Side-chain swaps in a nanobody against a halobacterial HTH domain protein

The target is an HTH domain protein from Halobacteria.

Target sequence: MSAELHRNDPTRTTQRDTATPGDCEAVLAALEDPDCRALLEATTDEALTAQELTERCDIPRSTTYRKVEQLTDAGLLEERVRISTNGKHASEYRRTFDDVTISLCESEGVTVGISRATASPATGD

Starting nanobody: EVQLVESGGGVVQPGGSLRLSCAASGSLSSFRKLYWYRQAAGIERELIATIISSGDTAYVDSVKGRFTISRDNSENTMYLQMNSLRAEDTGLYYCAASPRPDAEPDLYWGQGTLVTVSS

Structure prediction before any mutation:
Amino acid sequence: MSAELHRNDPTRTTQRDTATPGDCEAVLAALEDPDCRALLEATTDEALTAQELTERCDIPRSTTYRKVEQLTDAGLLEERVRISTNGKHASEYRRTFDDVTISLCESEGVTVGISRATASPATGD
Amino acid sequence: EVQLVESGGGVVQPGGSLRLSCAASGSLSSFRKLYWYRQAAGIERELIATIISSGDTAYVDSVKGRFTISRDNSENTMYLQMNSLRAEDTGLYYCAASPRPDAEPDLYWGQGTLVTVSS
Repeated sequence: MSAELHRNDPTRTTQRDTATPGDCEAVLAALEDPDCRALLEATTDEALTAQELTERCDIPRSTTYRKVEQLTDAGLLEERVRISTNGKHASEYRRTFDDVTISLCESEGVTVGISRATASPATGD
Repeated sequence: EVQLVESGGGVVQPGGSLRLSCAASGSLSSFRKLYWYRQAAGIERELIATIISSGDTAYVDSVKGRFTISRDNSENTMYLQMNSLRAEDTGLYYCAASPRPDAEPDLYWGQGTLVTVSS
């Protein structure tokens, strides 16, 4: 379970990050892409391997690998590595966020806020 | 083409320690996954440890707690610290690297360094 931070009421606490313009384009491009959205939806509550994502999302294998790399580089997926008892290895991918907020900010134009609700108040990053 | 060169193998008594090094001719930081494999006589090469670009690591159960994979990007070198060595750890040790997150990528391989654990 996630660690807890005490910044808010007893209700859920969200942590919001604001992306720079370049990062904003990466996030918006990902959300515009149907394959990327399917990958993000599939990894909401569980970590899945690229093989599992390929099968579950019905996305070609080479495309899945390319887009999980894209999403991981954009900070939208978290990659963790495991080695199974039979000696095979695989990376698992999990979505890093709960909500995305798109805002027009006078000083920065279009910005993207990324929020993650924790099981308890105010968990960092 | 990237070349990987292992070093640090040798003969050691049971319970001893060795540190293996894997030097890369190119930038090690460009690889998303780095690996140590080993091959005992008559057995297929097996993955024993991996480290990814985020720093997350994984080990097979037989080495967990005894071996530690690490990387030093400033020295362009990956390491395997092997403690509490056993006769079963005898074999050729290979480093390997992948630039992609693909679970079945073409890997860049070193030539291997021999570790012998015997009294």

All the structures and binding effects described here come from computation, with no measurement behind them.

The first mutant swaps the nanobody's alanine 103 to proline, in CDR3 (numbering runs sequentially along each chain). Ala103 only grazes the target's His89. The result is a predicted loss against the starting design, which remains the baseline. The model cannot place this mutant reliably, so there are no new contacts to interpret. Proline may restrict the loop in a way this version of the interface cannot absorb.

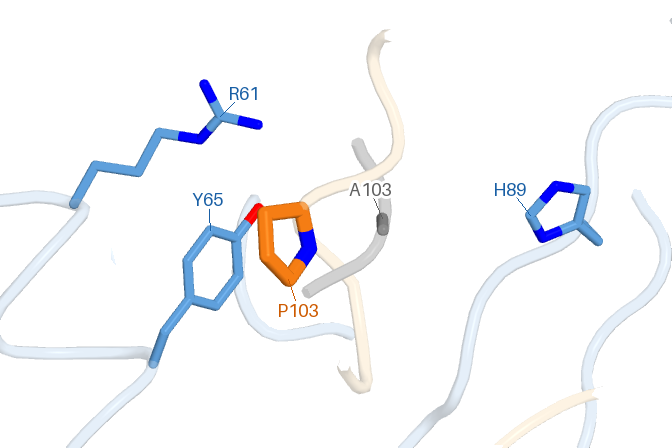
Alanine 103 to proline, with the old side chain in gray, the new one in orange, and target residues Arg61, Tyr65 and His89 in blue. Dashes in these pictures mark polar contacts in a single prediction; the text counts only contacts that most of the models share.

In CDR1, the next swap is tyrosine 35 to glutamine. Tyr35 lies against the target's His89 and hydrogen bonds to it. This brings a large predicted gain and becomes the baseline. Gln35 itself hardly meets His89, but the nanobody shifts: its Thr50 now contacts and hydrogen bonds to that histidine, and its Lys33 trades a bond to target Ser91 for one to the His89 backbone. The bulky ring probably stood in the way of a better overall fit.

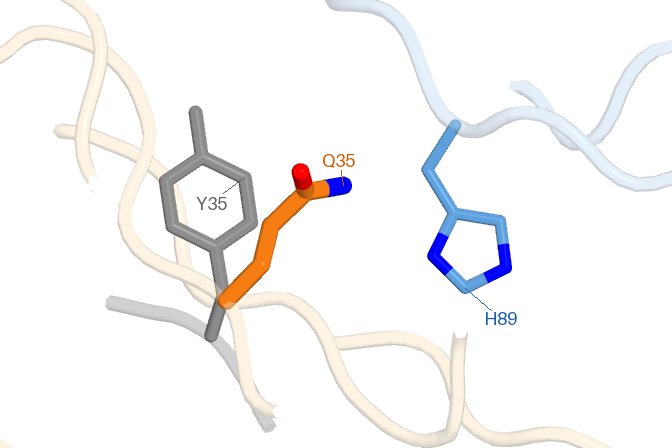
Tyrosine 35 to glutamine, beside the target's His89.

Isoleucine 52 to leucine alters a CDR2 residue that rests on the target strand at Glu79, Arg80 and Val81. The swap is predicted to be damaging, and Ile52 stays. Leucine keeps those partners and adds the target's Ser91, so the contacts do not explain the loss. Isoleucine's branch near the backbone may simply suit this spot better.

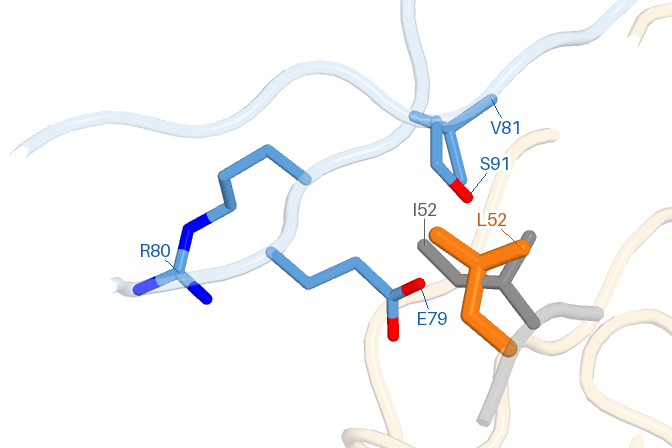
Isoleucine 52 to leucine, with target Glu79, Arg80, Val81 and Ser91.

Aspartate 102 to serine changes a CDR3 residue that forms a salt bridge with the target's Arg61 and leans on its Tyr65, making a hydrogen bond there too. A large predicted loss follows, and the baseline is unchanged. No dependable binding arrangement emerges for the mutant, which suggests that the nanobody, as it stands, relies on this anchor to the target's helix.

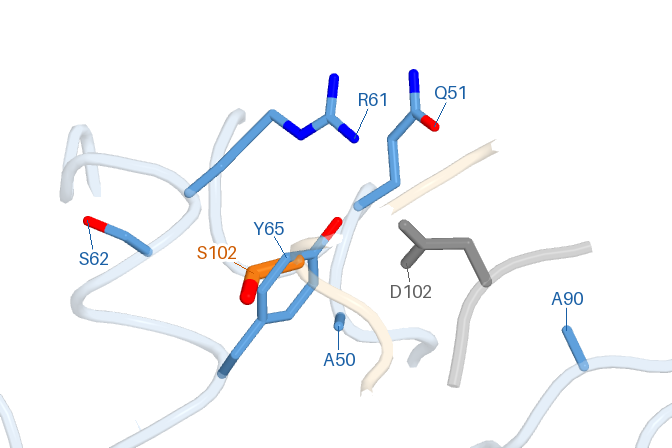
Aspartate 102 to serine, with the mutant laid onto the earlier design's pose near target Arg61, Ser62 and Tyr65.

Back in CDR1, lysine 33 to tyrosine replaces the residue that hydrogen bonds to the backbone of target His89. It is predicted to be advantageous and joins Gln35 in the baseline. Tyr33 sits against the target's Glu79 and His89 and hydrogen bonds to Glu79 and Tyr93. The nanobody shifts again, bringing its framework Leu47 onto target Ile83 and Lys88 and letting its Arg32 pair with target Asp73. A ring with a polar tip likely helps by offering packing and hydrogen bonding together.

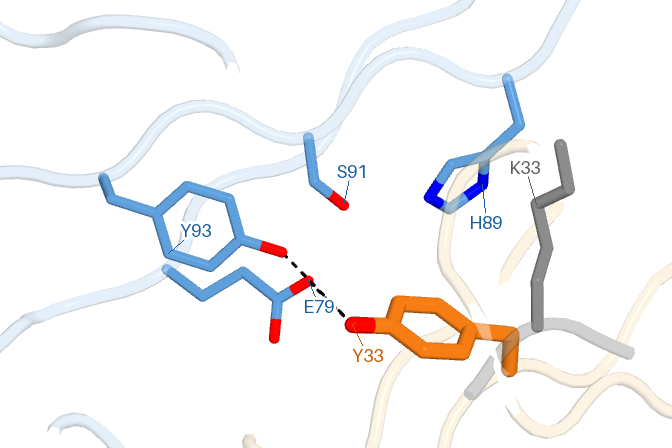
Lysine 33 to tyrosine, among target Glu79, His89, Ser91 and Tyr93.

The next mutant takes proline 101 to isoleucine in CDR3, where Pro101 rests against the target's Tyr65. The swap is predicted to be tolerated, without an advantage, so proline stays. Ile101 reaches target Tyr65, Glu69 and Tyr93, and its backbone hydrogen bonds to Glu69. Its loop neighbors Arg100 and Asp102 lose their hold on Tyr65, however, and the changes plausibly cancel.

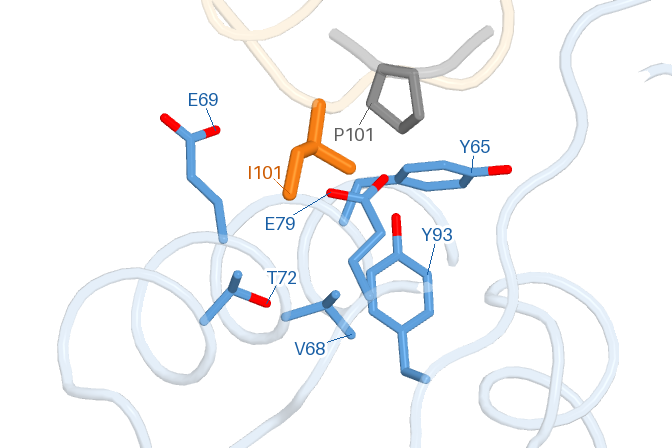
Proline 101 to isoleucine, with the old binder laid onto the new pose near target Tyr65, Glu69 and Tyr93.

Alanine 103 to proline now returns on a baseline in which Ala103 has no consistent target partner. The predicted effect is neutral, and the swap is not kept. Pro103 settles against the target's Arg61 and Tyr65, while the nanobody's Asp102 loses its hydrogen bond to Tyr65. The earlier penalty for proline apparently depended on the rest of the interface.

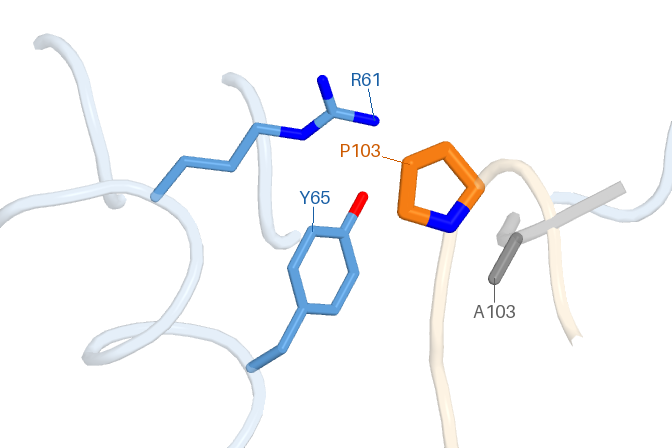
Alanine 103 to proline, beside target Arg61 and Tyr65.

Tyrosine 33 to arginine exchanges the CDR1 ring that engages the target's Glu79, His89 and Tyr93 for a long, positively charged chain. This gives a predicted loss, so Tyr33 remains. Arginine only brushes His89 and forms no salt bridge with Glu79, despite the opposite charges. With lysine also inferior here, the site seems to prefer an aromatic ring to a flexible cation.

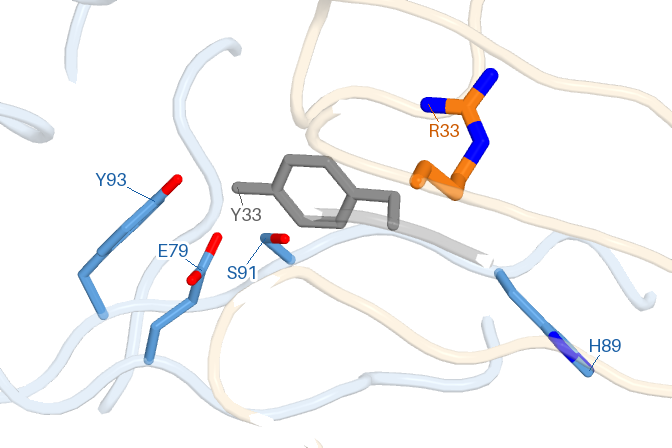
Tyrosine 33 to arginine, with target Glu79, His89, Ser91 and Tyr93.

Glutamine 35 to asparagine shortens, by one carbon, the CDR1 side chain that lightly touches target His89. The prediction is that this is damaging, and glutamine is retained. Asn35 also makes only faint contact, while the nanobody's Thr50 loses its hydrogen bond to His89 and its Tyr33 moves toward target Val81 and Ser91. Glutamine's extra reach may help keep this cluster in order.

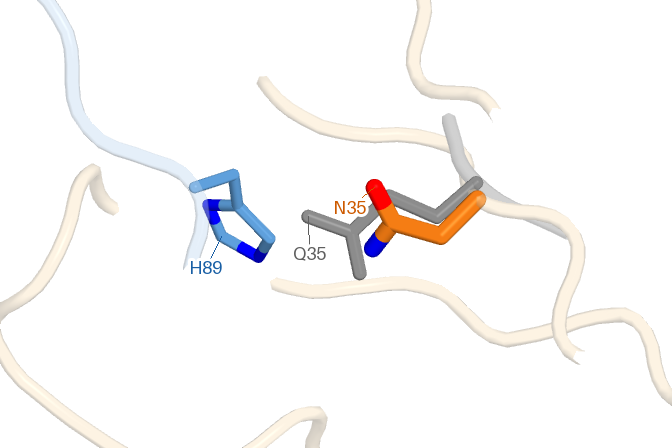
Glutamine 35 to asparagine, next to the target's His89.

In CDR2, threonine 57 to serine removes a methyl group from a residue that just skims the target's Val81. It is predicted to be tolerated, leaving the baseline as it is. Serine makes the same marginal contact and nothing else changes, so the methyl probably contributes little.

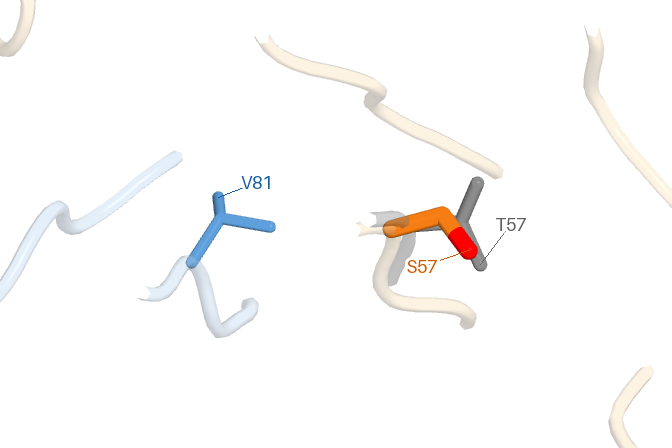
Threonine 57 to serine, near the target's Val81.

One residue along, alanine 58 to tryptophan changes a side chain that sits against target Val81 and Arg82. The predicted loss is large, and alanine stays. The model finds no convincing way to seat the mutant. Most likely the indole needs far more room than exists where CDR2 meets the target strand.

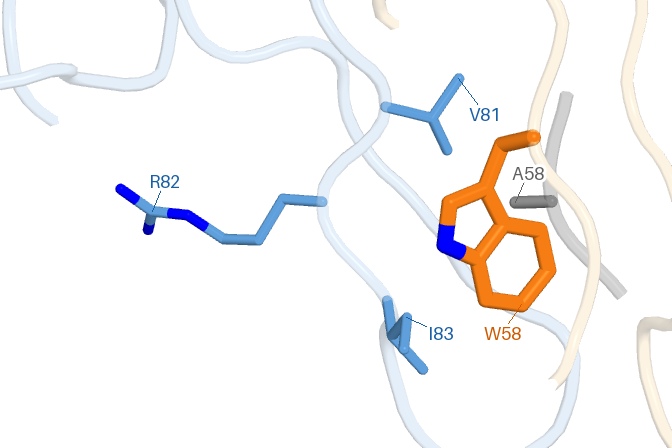
Alanine 58 to tryptophan, with target Val81, Arg82 and Ile83.

Tyrosine 59 to alanine takes the ring off a CDR2 residue in glancing contact with the target's Ile83. Predicted binding is about the same, and the swap is not carried forward. Ala59 still grazes Ile83, though the nanobody's Thr50 loses its hydrogen bond to target His89. Neither the ring nor that bond appears essential.

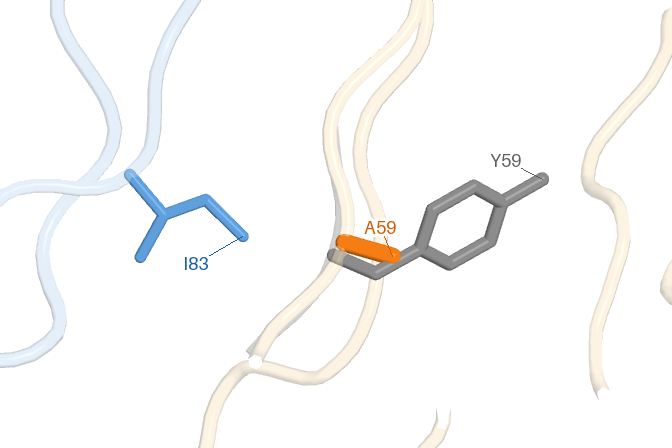
Tyrosine 59 to alanine, beside the target's Ile83.

Tyrosine 59 to leucine puts a branched hydrocarbon at the same position, on the fringe of target Ile83. This is predicted to be neutral, so Tyr59 remains. Leucine makes no firmer contact, while the nanobody's Ala58 picks up Ile83 and its Thr50 again loses the bond to target His89. Such different side chains faring alike suggests that position 59 lies outside the working interface.

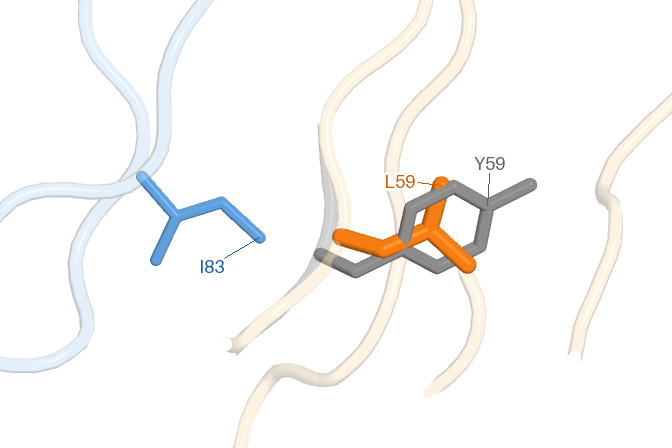
Tyrosine 59 to leucine, beside the target's Ile83.

Arginine 32 to histidine replaces a CDR1 residue that forms salt bridges with Glu69 and Asp73 on the target's helix. The swap is predicted to be tolerated but is not adopted. His32 turns to the target's Glu79, touching it and forming a hydrogen bond, and the nanobody's Tyr33 gains a bond to target Ser91. These may make up for the salt bridges, which are often worth less than they look when water competes for the charges.

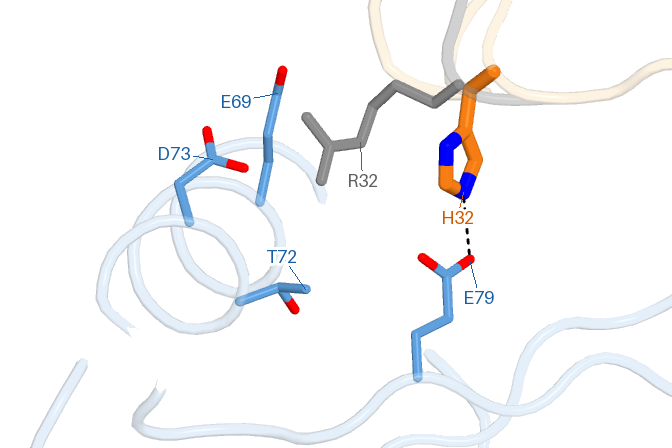
Arginine 32 to histidine, with target Glu69, Thr72, Asp73 and Glu79.

Glutamine 35 to lysine introduces a charge where CDR1 lightly meets target His89. Neither a gain nor a loss is predicted, and Gln35 stays. Lys35 lies more fully against the histidine, with other contacts undisturbed. Taken with tyrosine and asparagine, this suggests that the position suits a fairly long, slender side chain, whether neutral or positive.

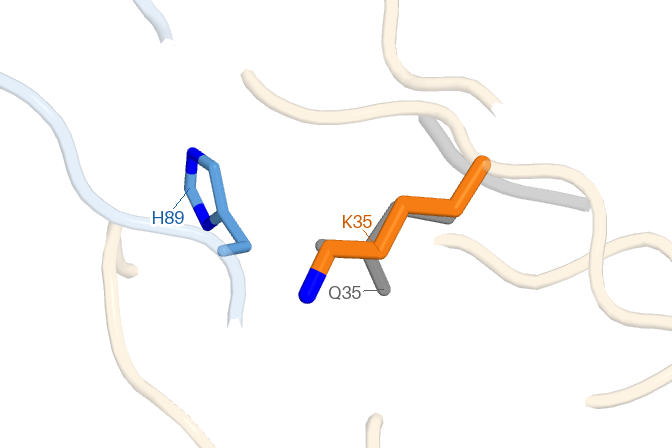
Glutamine 35 to lysine, next to the target's His89.

Aspartate 102 to serine comes up again, now with Tyr33 in place. Asp102 still pairs with the target's Arg61 and both touches and hydrogen bonds to its Tyr65. This time there is a predicted gain, and the mutant becomes the baseline. Ser102 has little contact with Tyr65, but CDR3 redistributes its grip: Arg100 forms a salt bridge with target Glu69, Pro101 rests on that glutamate, and Ala103 meets Tyr65. Tyr33 is the only sequence difference from the earlier attempt, so it presumably steadies the complex enough for the loop to rearrange.

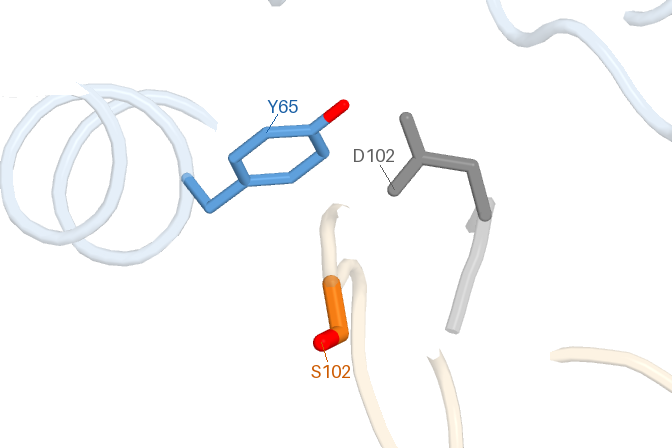
Aspartate 102 to serine, with the old binder laid onto the new pose beside target Tyr65.

Alanine 58 to valine adds two methyl groups to the CDR2 residue lying against target Val81 and Arg82. It is predicted to be severely damaging, and Ala58 is kept. Valine holds both contacts and adds target Ile83, but the nanobody's Leu47 comes off Ile83 and its Tyr33 leaves target Glu79 for Ser91. As with tryptophan, extra bulk here probably keeps the surrounding residues from seating well.

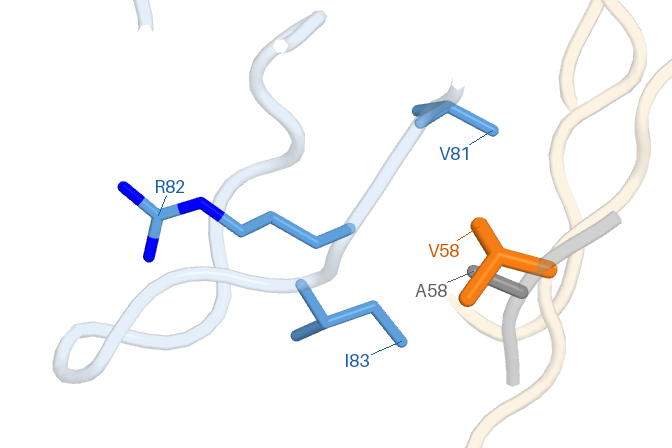
Alanine 58 to valine, with target Val81, Arg82 and Ile83.

The best design overall combines tyrosine 35 to glutamine, lysine 33 to tyrosine and aspartate 102 to serine, for a large predicted gain over the start and a confidently modelled interface.

Final nanobody: EVQLVESGGGVVQPGGSLRLSCAASGSLSSFRYLQWYRQAAGIERELIATIISSGDTAYVDSVKGRFTISRDNSENTMYLQMNSLRAEDTGLYYCAASPRPSAEPDLYWGQGTLVTVSS

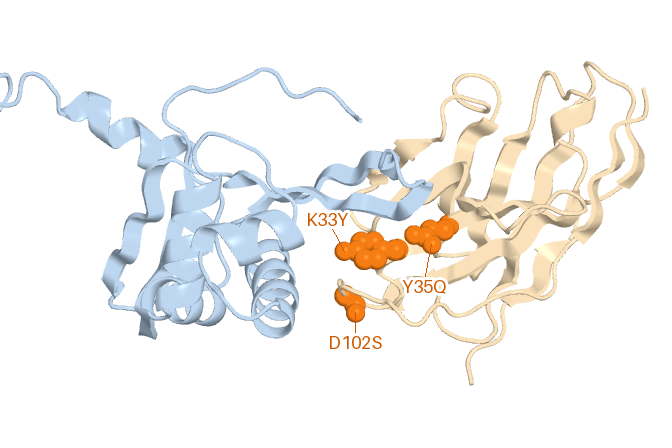
The whole final complex, with the target in pale blue, the nanobody in pale orange and the side chains that differ from the start as orange spheres.

The predictions favor a binder that fits closely along the target's strands, from Glu79 to Ile83 and around His89. On the nanobody, that means tyrosine at 33 to span target Glu79 and His89, and a slender side chain such as glutamine or lysine at 35, working beside Thr50 at the histidine. The nanobody's Ile52 and a small Ala58 cover the strand around target Val81. Its Leu47, Asp56 and Val60 also make contact, although these, like Thr50, were never varied.

At the target's helix, the favored design meets acidic Glu69 with Arg32 and Arg100, and Arg32 also reaches Asp73, though histidine is tolerated in its place. The nanobody's Pro101 and Ala103 supply packing there. Serine is preferred at 102 only with Tyr33 present, while aspartate is far better alongside Lys33.

The predictions argue against a residue bulkier than alanine at nanobody position 58, leucine at 52, lysine or arginine at 33, and tyrosine or asparagine at 35, while the swaps at 57 and 59 make little difference. Extra contacts at the swapped residue are a poor guide with this target, since a side chain that touches less can be favored when its neighbors fit better.